The target is acetolactate synthase from Pseudomonadota.

Target sequence: MTKRSDDMHIINIVTRNSLRVLQRISGLFSRYSVNIDQMSIFSGHDGLSYFSVIVYSDDHSVQKLTNQLHKIVEVCDVRILNHKHF

Starting nanobody, numbered sequentially along the chain: EVQLVESGGGVVQPGRSLRLSCAASGFTLSKESMHWVRQAPGKGLEWIGNIFRNGITFYNPSLKSLVTISRDDSTNTLYLQMNSLRAEDTAIYYCARGFPILGPSGGPELKIESWGKGTLVTVSS

Predicted starting complex, target first:
């Protein structure tokens, strides 16, 4: 699979800290067949976890995944950063 | 065009309460992470707290017992309730639209997308 820079998306996710939140997030990526290229996680002292997930996928697939991420009870917000303008 | 307009500032006596408003236009406030930030004279910016899209609020630990952030989705307005005001609360208060992202150092950094004009609060006897 050839990675295209036009397909690069950074999905930033803010969640409440929870034992199951990583499992639920990764499960959605798997269920929607969106391969995780890179993932960074920071667990803050504020009771929040911060995810930065790099994927190479089309806009439609990323939007569908994002809509489902918002439905996870621990997820506070999701923001997509598109790198098409780098 | 995105605009954020704060109001409700003014001169108040110590110990009193004050509610600031932030009217948003050009976007749906309830679909964004919104923040209150203040800057006292001669000092840097101080983050007060936020409300995430899901309605959950978080506060600067030093201010947590003194402030409450809320929003009214029907009027697209963000609020900051401040209680037991002190002289050190004198500042320009800003609302902001922004989202925390992981920075190059691996920790969270708040990326501000839009700032309000600010409203001055002076706590003075």
């Amino acid at each position: 699979m050839t990675k295209r820079s036009d397909d690069m998306h950074i999905i930033n996710i803010v969640t409440r800290n929870s034992l199951r939140v990583l499992q639920r997030i990764s499960g959605l990526f798997s269920r929607y067949s969106v391969n995780i290229d890179q993932m960074s996680i920071f667990s803050g002292h504020d009771g929040l976890s911060y995810f930065s997930v790099i994927v190479y996928s089309d806009d439609h697939s990323v939007q569908k995944l994002t809509n489902q991420l918002h439905k996870i009870v621990e997820v506070c917000d999701v923001r997509i950063l598109n790198h098409k303008h780098f | 065009e995105v605009q954020l307009v704060e109001s409700g500032g003014g001169v108040v006596q110590p110990g009193r309460s004050l509610r600031l408003s932030c009217a948003a236009s050009g976007f749906t406030l309830s679909k964004e992470s919104m923040h209150w930030v203040r800057q006292a004279p001669g000092k840097g910016l101080e983050w007060i707290g936020n409300i995430f899209r899901n309605g959950i609020t978080f506060y600067n630990p030093s201010l947590k017992s003194l402030v409450t952030i809320s929003r009214d989705d029907s009027t697209n307005t963000l609020y900051l309730q401040m209680n037991s005001l002190r002289a050190e609360d004198t500042a320009i208060y800003y609302c902001a639209r922004g989202f925390p992202i992981l920075g190059p150092s691996g920790g969270p950094e708040l990326k501000i997308e839009s700032w309000g004009k600010g409203t001055l609060v002076t706590v003075s006897s």

All structures and binding outcomes here are computed predictions, and none has been checked by experiment.

The first candidate carries F58A in CDR2. The starting nanobody cannot be placed reliably on the target, so F58 has no assignable contacts. The modelled interface after F58A is plausibly more stable. The binder now takes a defined position, with A58 grazing target L48, which suggests that the phenyl ring obstructs a close approach. This candidate becomes the parent, the best design so far, on which further substitutions are made.

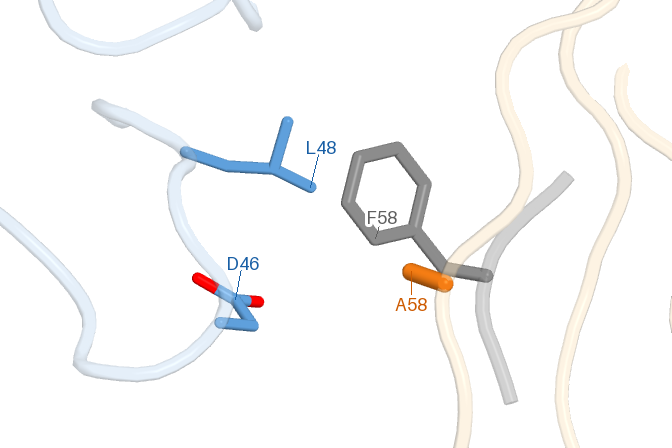
F58A beside target D46 and L48, with the old side chain in gray, the new one in orange and target residues in blue. Throughout, dashed lines are the polar contacts of just the one model drawn; the text follows the consensus of the predictions, so the two can differ.

F99W enlarges a CDR3 ring that rests against target R79 and L81. Applied to the parent, it is predicted to be strongly detrimental to binding. No reliable binding mode remains, perhaps because the indole does not fit where a phenyl ring lies along the arginine and leucine side chains.

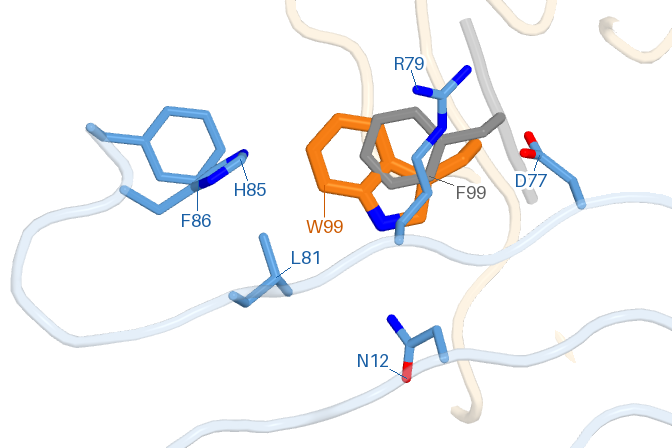
F99W among target N12, D77, R79 and L81.

I101T alters a CDR3 residue that sits against target N12 and L81. The substitution is computed to be unfavorable for binding. The binder's placement becomes uncertain. Threonine is shorter and more polar than isoleucine and probably covers L81 less well.

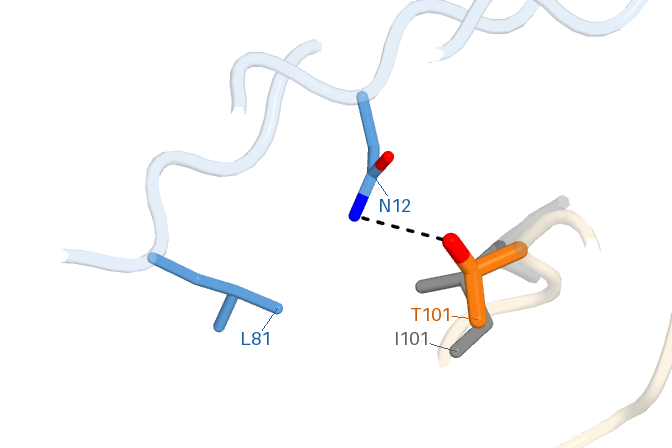
I101T with target N12 and L81.

F99Q replaces the ring that meets target R79 and L81 with a flexible amide. Introduced into the parent, it is a large predicted setback for binding. The complex is no longer well defined. Since both glutamine and tryptophan fare badly, the site appears to need a nonpolar group of about phenylalanine's size.

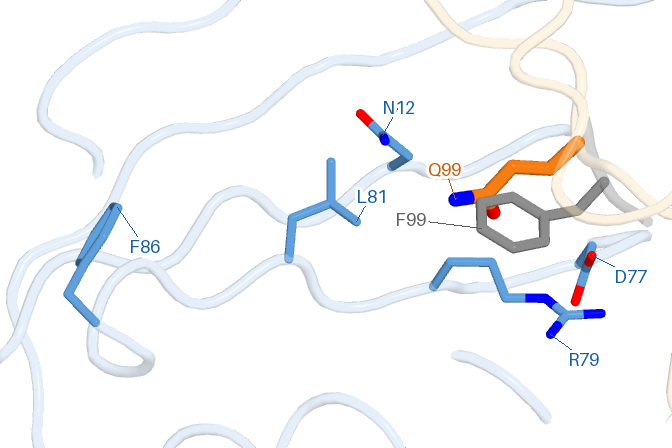
F99Q near target N12, D77, R79 and L81.

The next candidate combines F52W in CDR2 with I101T. In the parent, F52 lies against target V14, L48, C76 and D77, and I101 against target N12 and L81. The modelled interface after both substitutions is plausibly much less stable, and no dependable contacts can be assigned. The loss exceeds that from I101T alone, suggesting that tryptophan adds a penalty by crowding a largely hydrophobic patch.

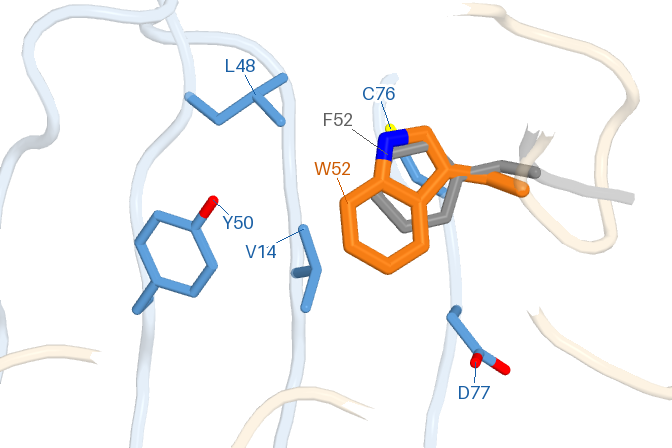
F52W with target V14, L48, Y50, C76 and D77.

F52I is paired with P100I in CDR3. F52 covers the patch around target V14 and L48, while P100 contacts target Y50 and makes a backbone hydrogen bond to target N12. The pair is predicted to be highly detrimental to binding. The nanobody finds no settled orientation. Isoleucine may be a poor replacement for the flat ring, or its branching may distort CDR3, but the two effects cannot be separated.

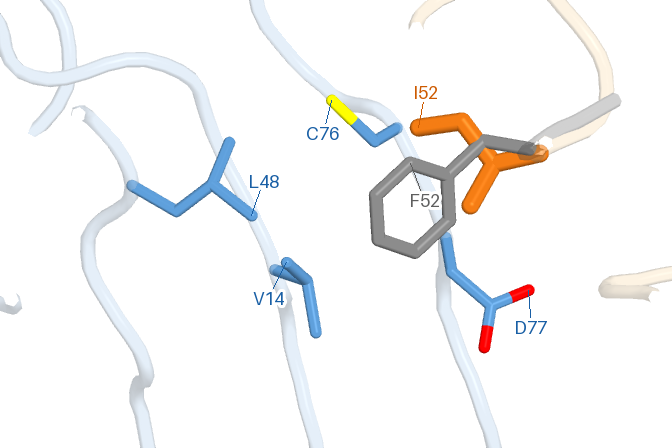
F52I, superimposed on the parent's pose, with target V14, L48, C76 and D77.

R53Y in CDR2 comes with I101L. R53 only brushes target H70 and C76, whereas I101 is seated against target N12 and L81. The combination is computed to be very unfavorable for binding. It yields no trustworthy complex. Leucine preserves hydrophobicity, so the cause may be side-chain shape at 101, the loss of arginine at 53, or both.

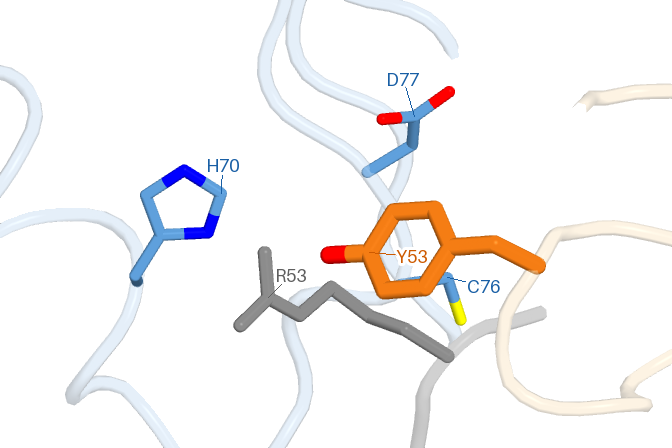
R53Y beside target H70, C76 and D77.

R53N and G106R change two lightly engaged residues, R53 near target H70 and C76, and G106 of CDR3 at the edge of target F42. Together they are a predicted setback for binding. The binding mode becomes unclear. Replacing glycine may restrict the loop, although neither substitution can be blamed individually.

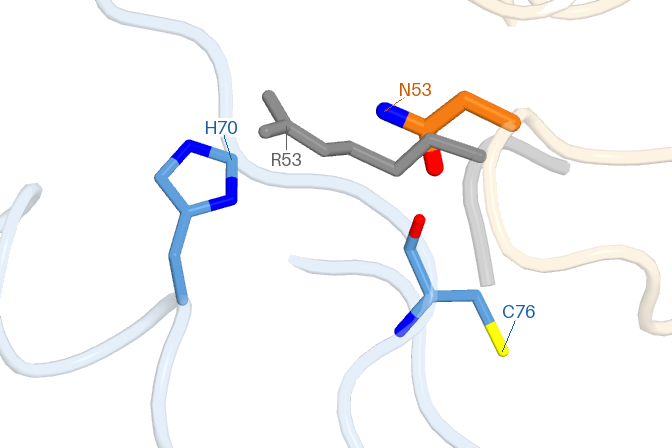
R53N with target H70 and C76.

R53T alone shortens and neutralizes the side chain that skims target H70 and C76. In the prediction, the resulting interface is plausibly far less stable. The binder loses its defined position, which the sparse contacts of R53 do not explain. Arginine's reach or charge may matter, consistent with the tyrosine and asparagine candidates.

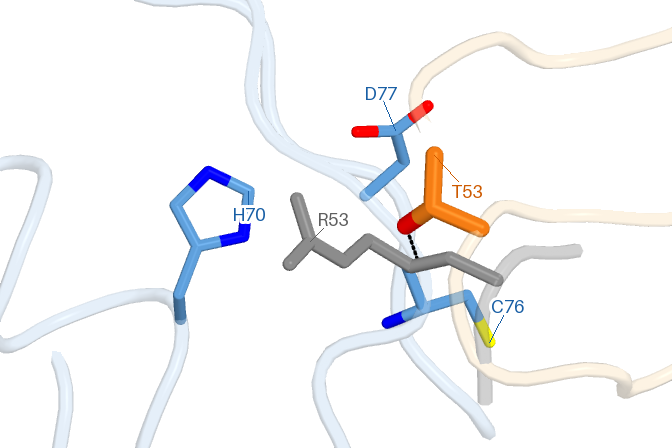
R53T near target H70, C76 and D77.

K31R and E32D are conservative substitutions in CDR1. K31 has no persistent contact, and E32 forms a salt bridge with target R79. Applied to the parent, they are predicted to be neutral for binding and are not carried forward. R31 remains unengaged and D32 keeps the salt bridge, so either acid seems able to reach R79.

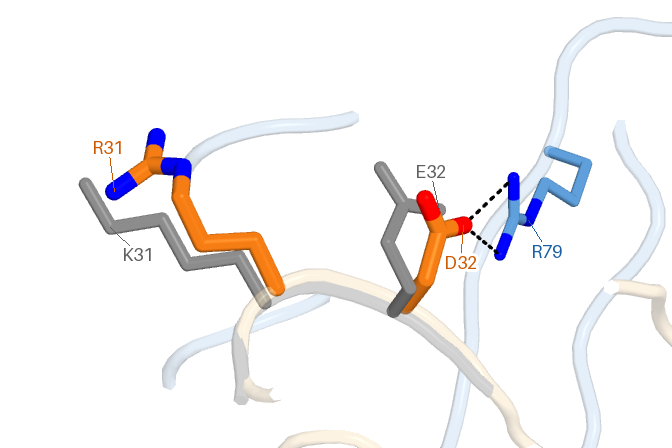
E32D and K31R with target R79.

L102Y changes a CDR3 residue that nestles against target strand residues S40, I41, F42, Y50, F51 and S52 and makes a backbone hydrogen bond to target N12. It is expected to be strongly unfavorable for binding. No credible arrangement of the two chains emerges. A rigid ring tipped with a hydroxyl may be unable to sit as leucine does.

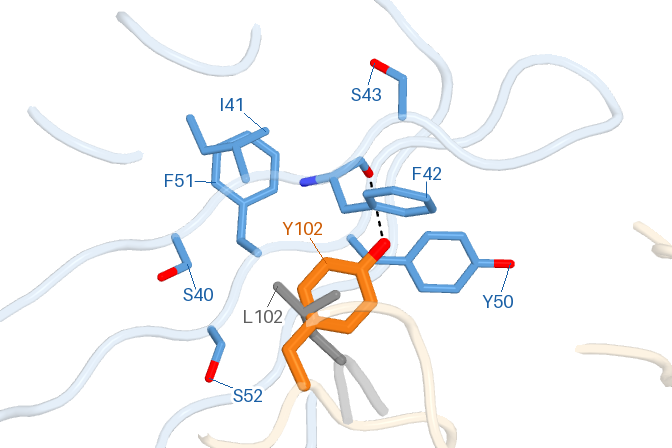
L102Y among target S40, F42, Y50 and S52.

K111V replaces a CDR3 lysine that makes no lasting contact with the target. Introduced into this binder, it is a predicted improvement for binding, and the candidate becomes the parent. V111 is equally unengaged, so contacts do not account for the gain. An indirect effect on the conformation of CDR3 is possible.

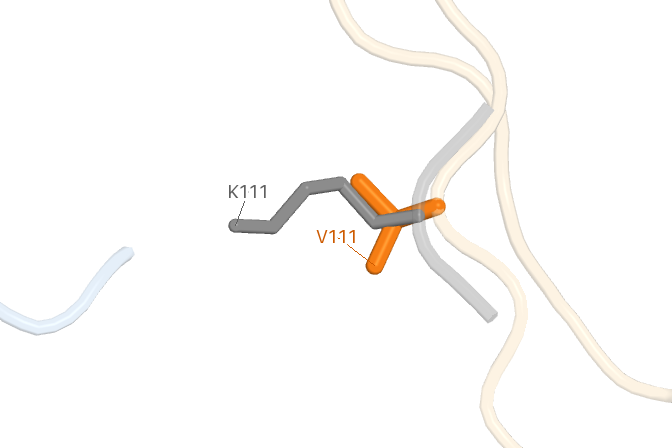
K111V, with no target residue close enough to be drawn.

I56Y in CDR2 is combined with P100L. I56 leans on target R16 and C76, and P100 contacts target Y50 while its backbone bonds to target N12. The modelled interface after these substitutions is plausibly much more stable, and both pass into the new parent. Y56 retains R16 and C76 and also reaches target L48, while L100 keeps Y50 without the hydrogen bond. In the binder's framework, W47 now meets target D46, and P61 meets target H45 and D46. Binder E32 loses its salt bridge to target R79, and binder N54 its hydrogen bond to the backbone of target V75. Broader packing seems to outweigh these polar losses, though neither substitution can be credited alone.

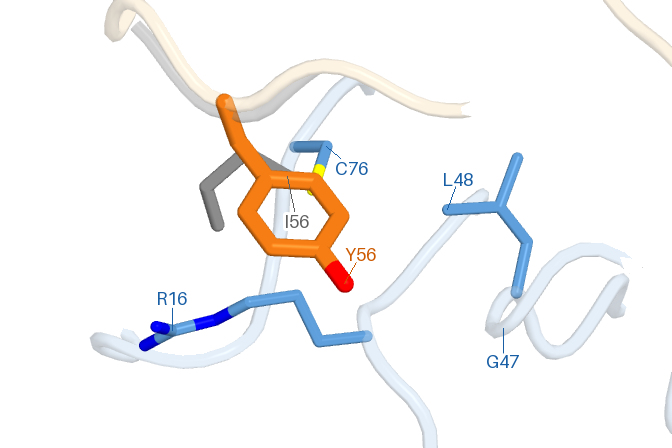
I56Y with target R16, G47, L48 and C76.

N54L in CDR2 accompanies G106D. N54 makes glancing contact with target V75 and C76, as G106 does with target F42. The pair is predicted to be detrimental to binding. L54 holds no stable contact, D106 only grazes target S40 and F42, and binder Y56 no longer rests on target C76. A loosened CDR2 or a less flexible CDR3 could be responsible.

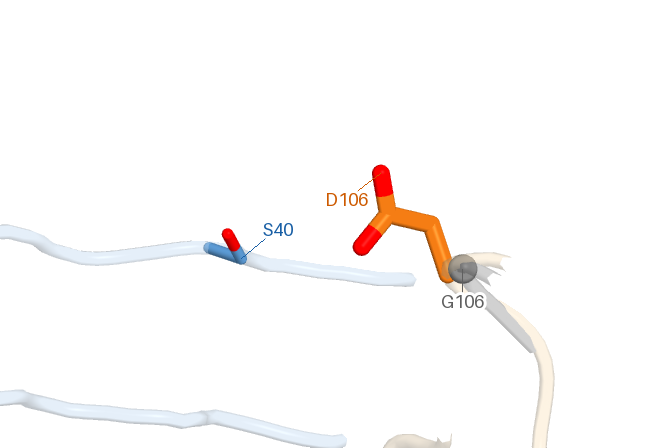
G106D beside target S40.

L100F puts a ring in place of the leucine lying against target Y50. It is computed to be unfavorable for binding. F100 still contacts Y50, the bonds from binder E32 and N54 to target R79 and V75 return, and binder R53 settles against target H70. However, framework residues W47 and P61 release the target loop at H45 and D46. The ring may tilt the binder away from this loop, at a cost that the recovered bonds do not repay.

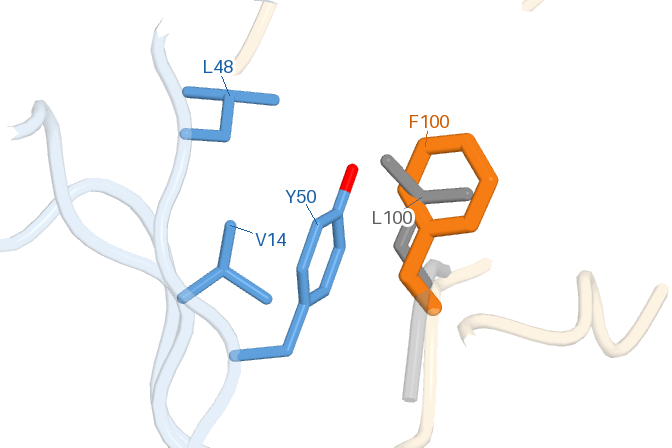
L100F with target V14, L48 and Y50.

Y59N in CDR2 is paired with L102W. Y59 lightly touches target D46, while L102 lies across target S40 to F42 and Y50 to S52. The pair is a neutral change for predicted binding, and the parent is retained. N59 still brushes D46. W102 contacts target F42, S43, G44 and Y50 but lacks the backbone bond to target N12. Binder W47, I101 and P108 lose their packing against target D46, L81 and F42, respectively, while binder N54 regains its bond to target V75. Tryptophan may compensate by finding a neighboring surface, so bulk alone is unlikely to explain the L102Y result in the earlier parent.

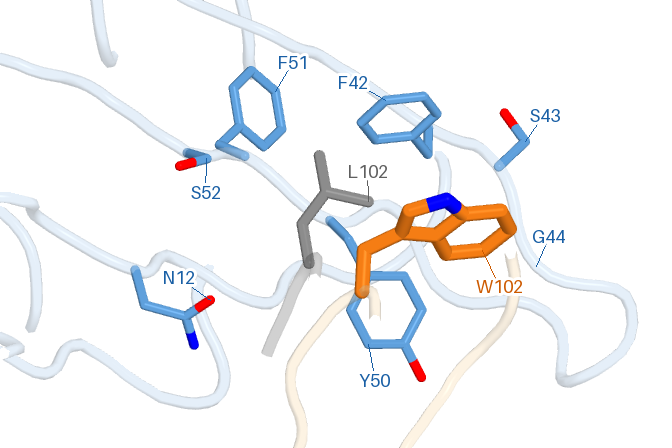
L102W among target N12, F42, S43, G44 and Y50.

F52R introduces a charge where the phenyl ring covers target V14, L48, C76 and D77. The computed interface after F52R is plausibly far less stable. The binder can no longer be positioned with any certainty. Although D77 offers an opposite charge, the patch is mostly nonpolar and probably suits arginine poorly.

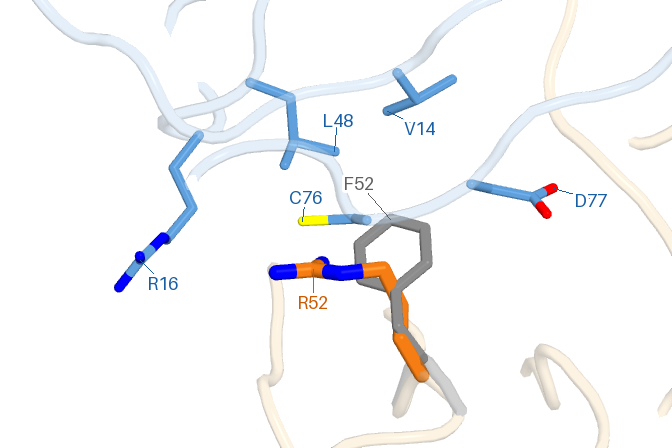
F52R, overlaid on the parent's pose, with target V14, R16, L48, C76 and D77.

The best design overall carries I56Y, F58A, P100L and K111V. It ranks far above the starting nanobody in predicted binding and has a confidently modelled interface.

Final sequence: EVQLVESGGGVVQPGRSLRLSCAASGFTLSKESMHWVRQAPGKGLEWIGNIFRNGYTAYNPSLKSLVTISRDDSTNTLYLQMNSLRAEDTAIYYCARGFLILGPSGGPELVIESWGKGTLVTVSS

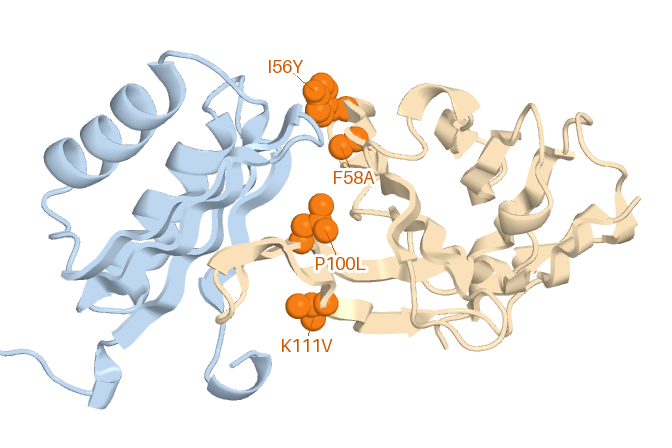
The whole final complex, with the target in pale blue, the binder in pale orange and the side chains that differ from the start as orange spheres.

The predictions favor a binder that covers the target's strands with closely fitted, mostly hydrophobic side chains. In CDR2, this means phenylalanine at 52 over target V14, L48, C76 and D77, a small residue at 58 beside target L48, and arginine at 53, which hydrogen bonds to target H70 in the final model. In CDR3, it means phenylalanine at 99 against target R79 and L81, isoleucine at 101 against target N12 and L81, and leucine at 102 by target F42 and Y50, which binder P108 also contacts. Tyrosine at 56 and leucine at 100 are favored as a pair, along with framework packing on target H45 and D46. Binder E113 supplies a salt bridge to target R79, and valine at 111 appears to help indirectly.

The predictions disfavor a bulky ring at 58 or 100, arginine at 52, threonine at 53 or 101, a larger or polar residue at 99, and tyrosine at 102. They also argue against giving up the framework contacts to recover polar bonds elsewhere.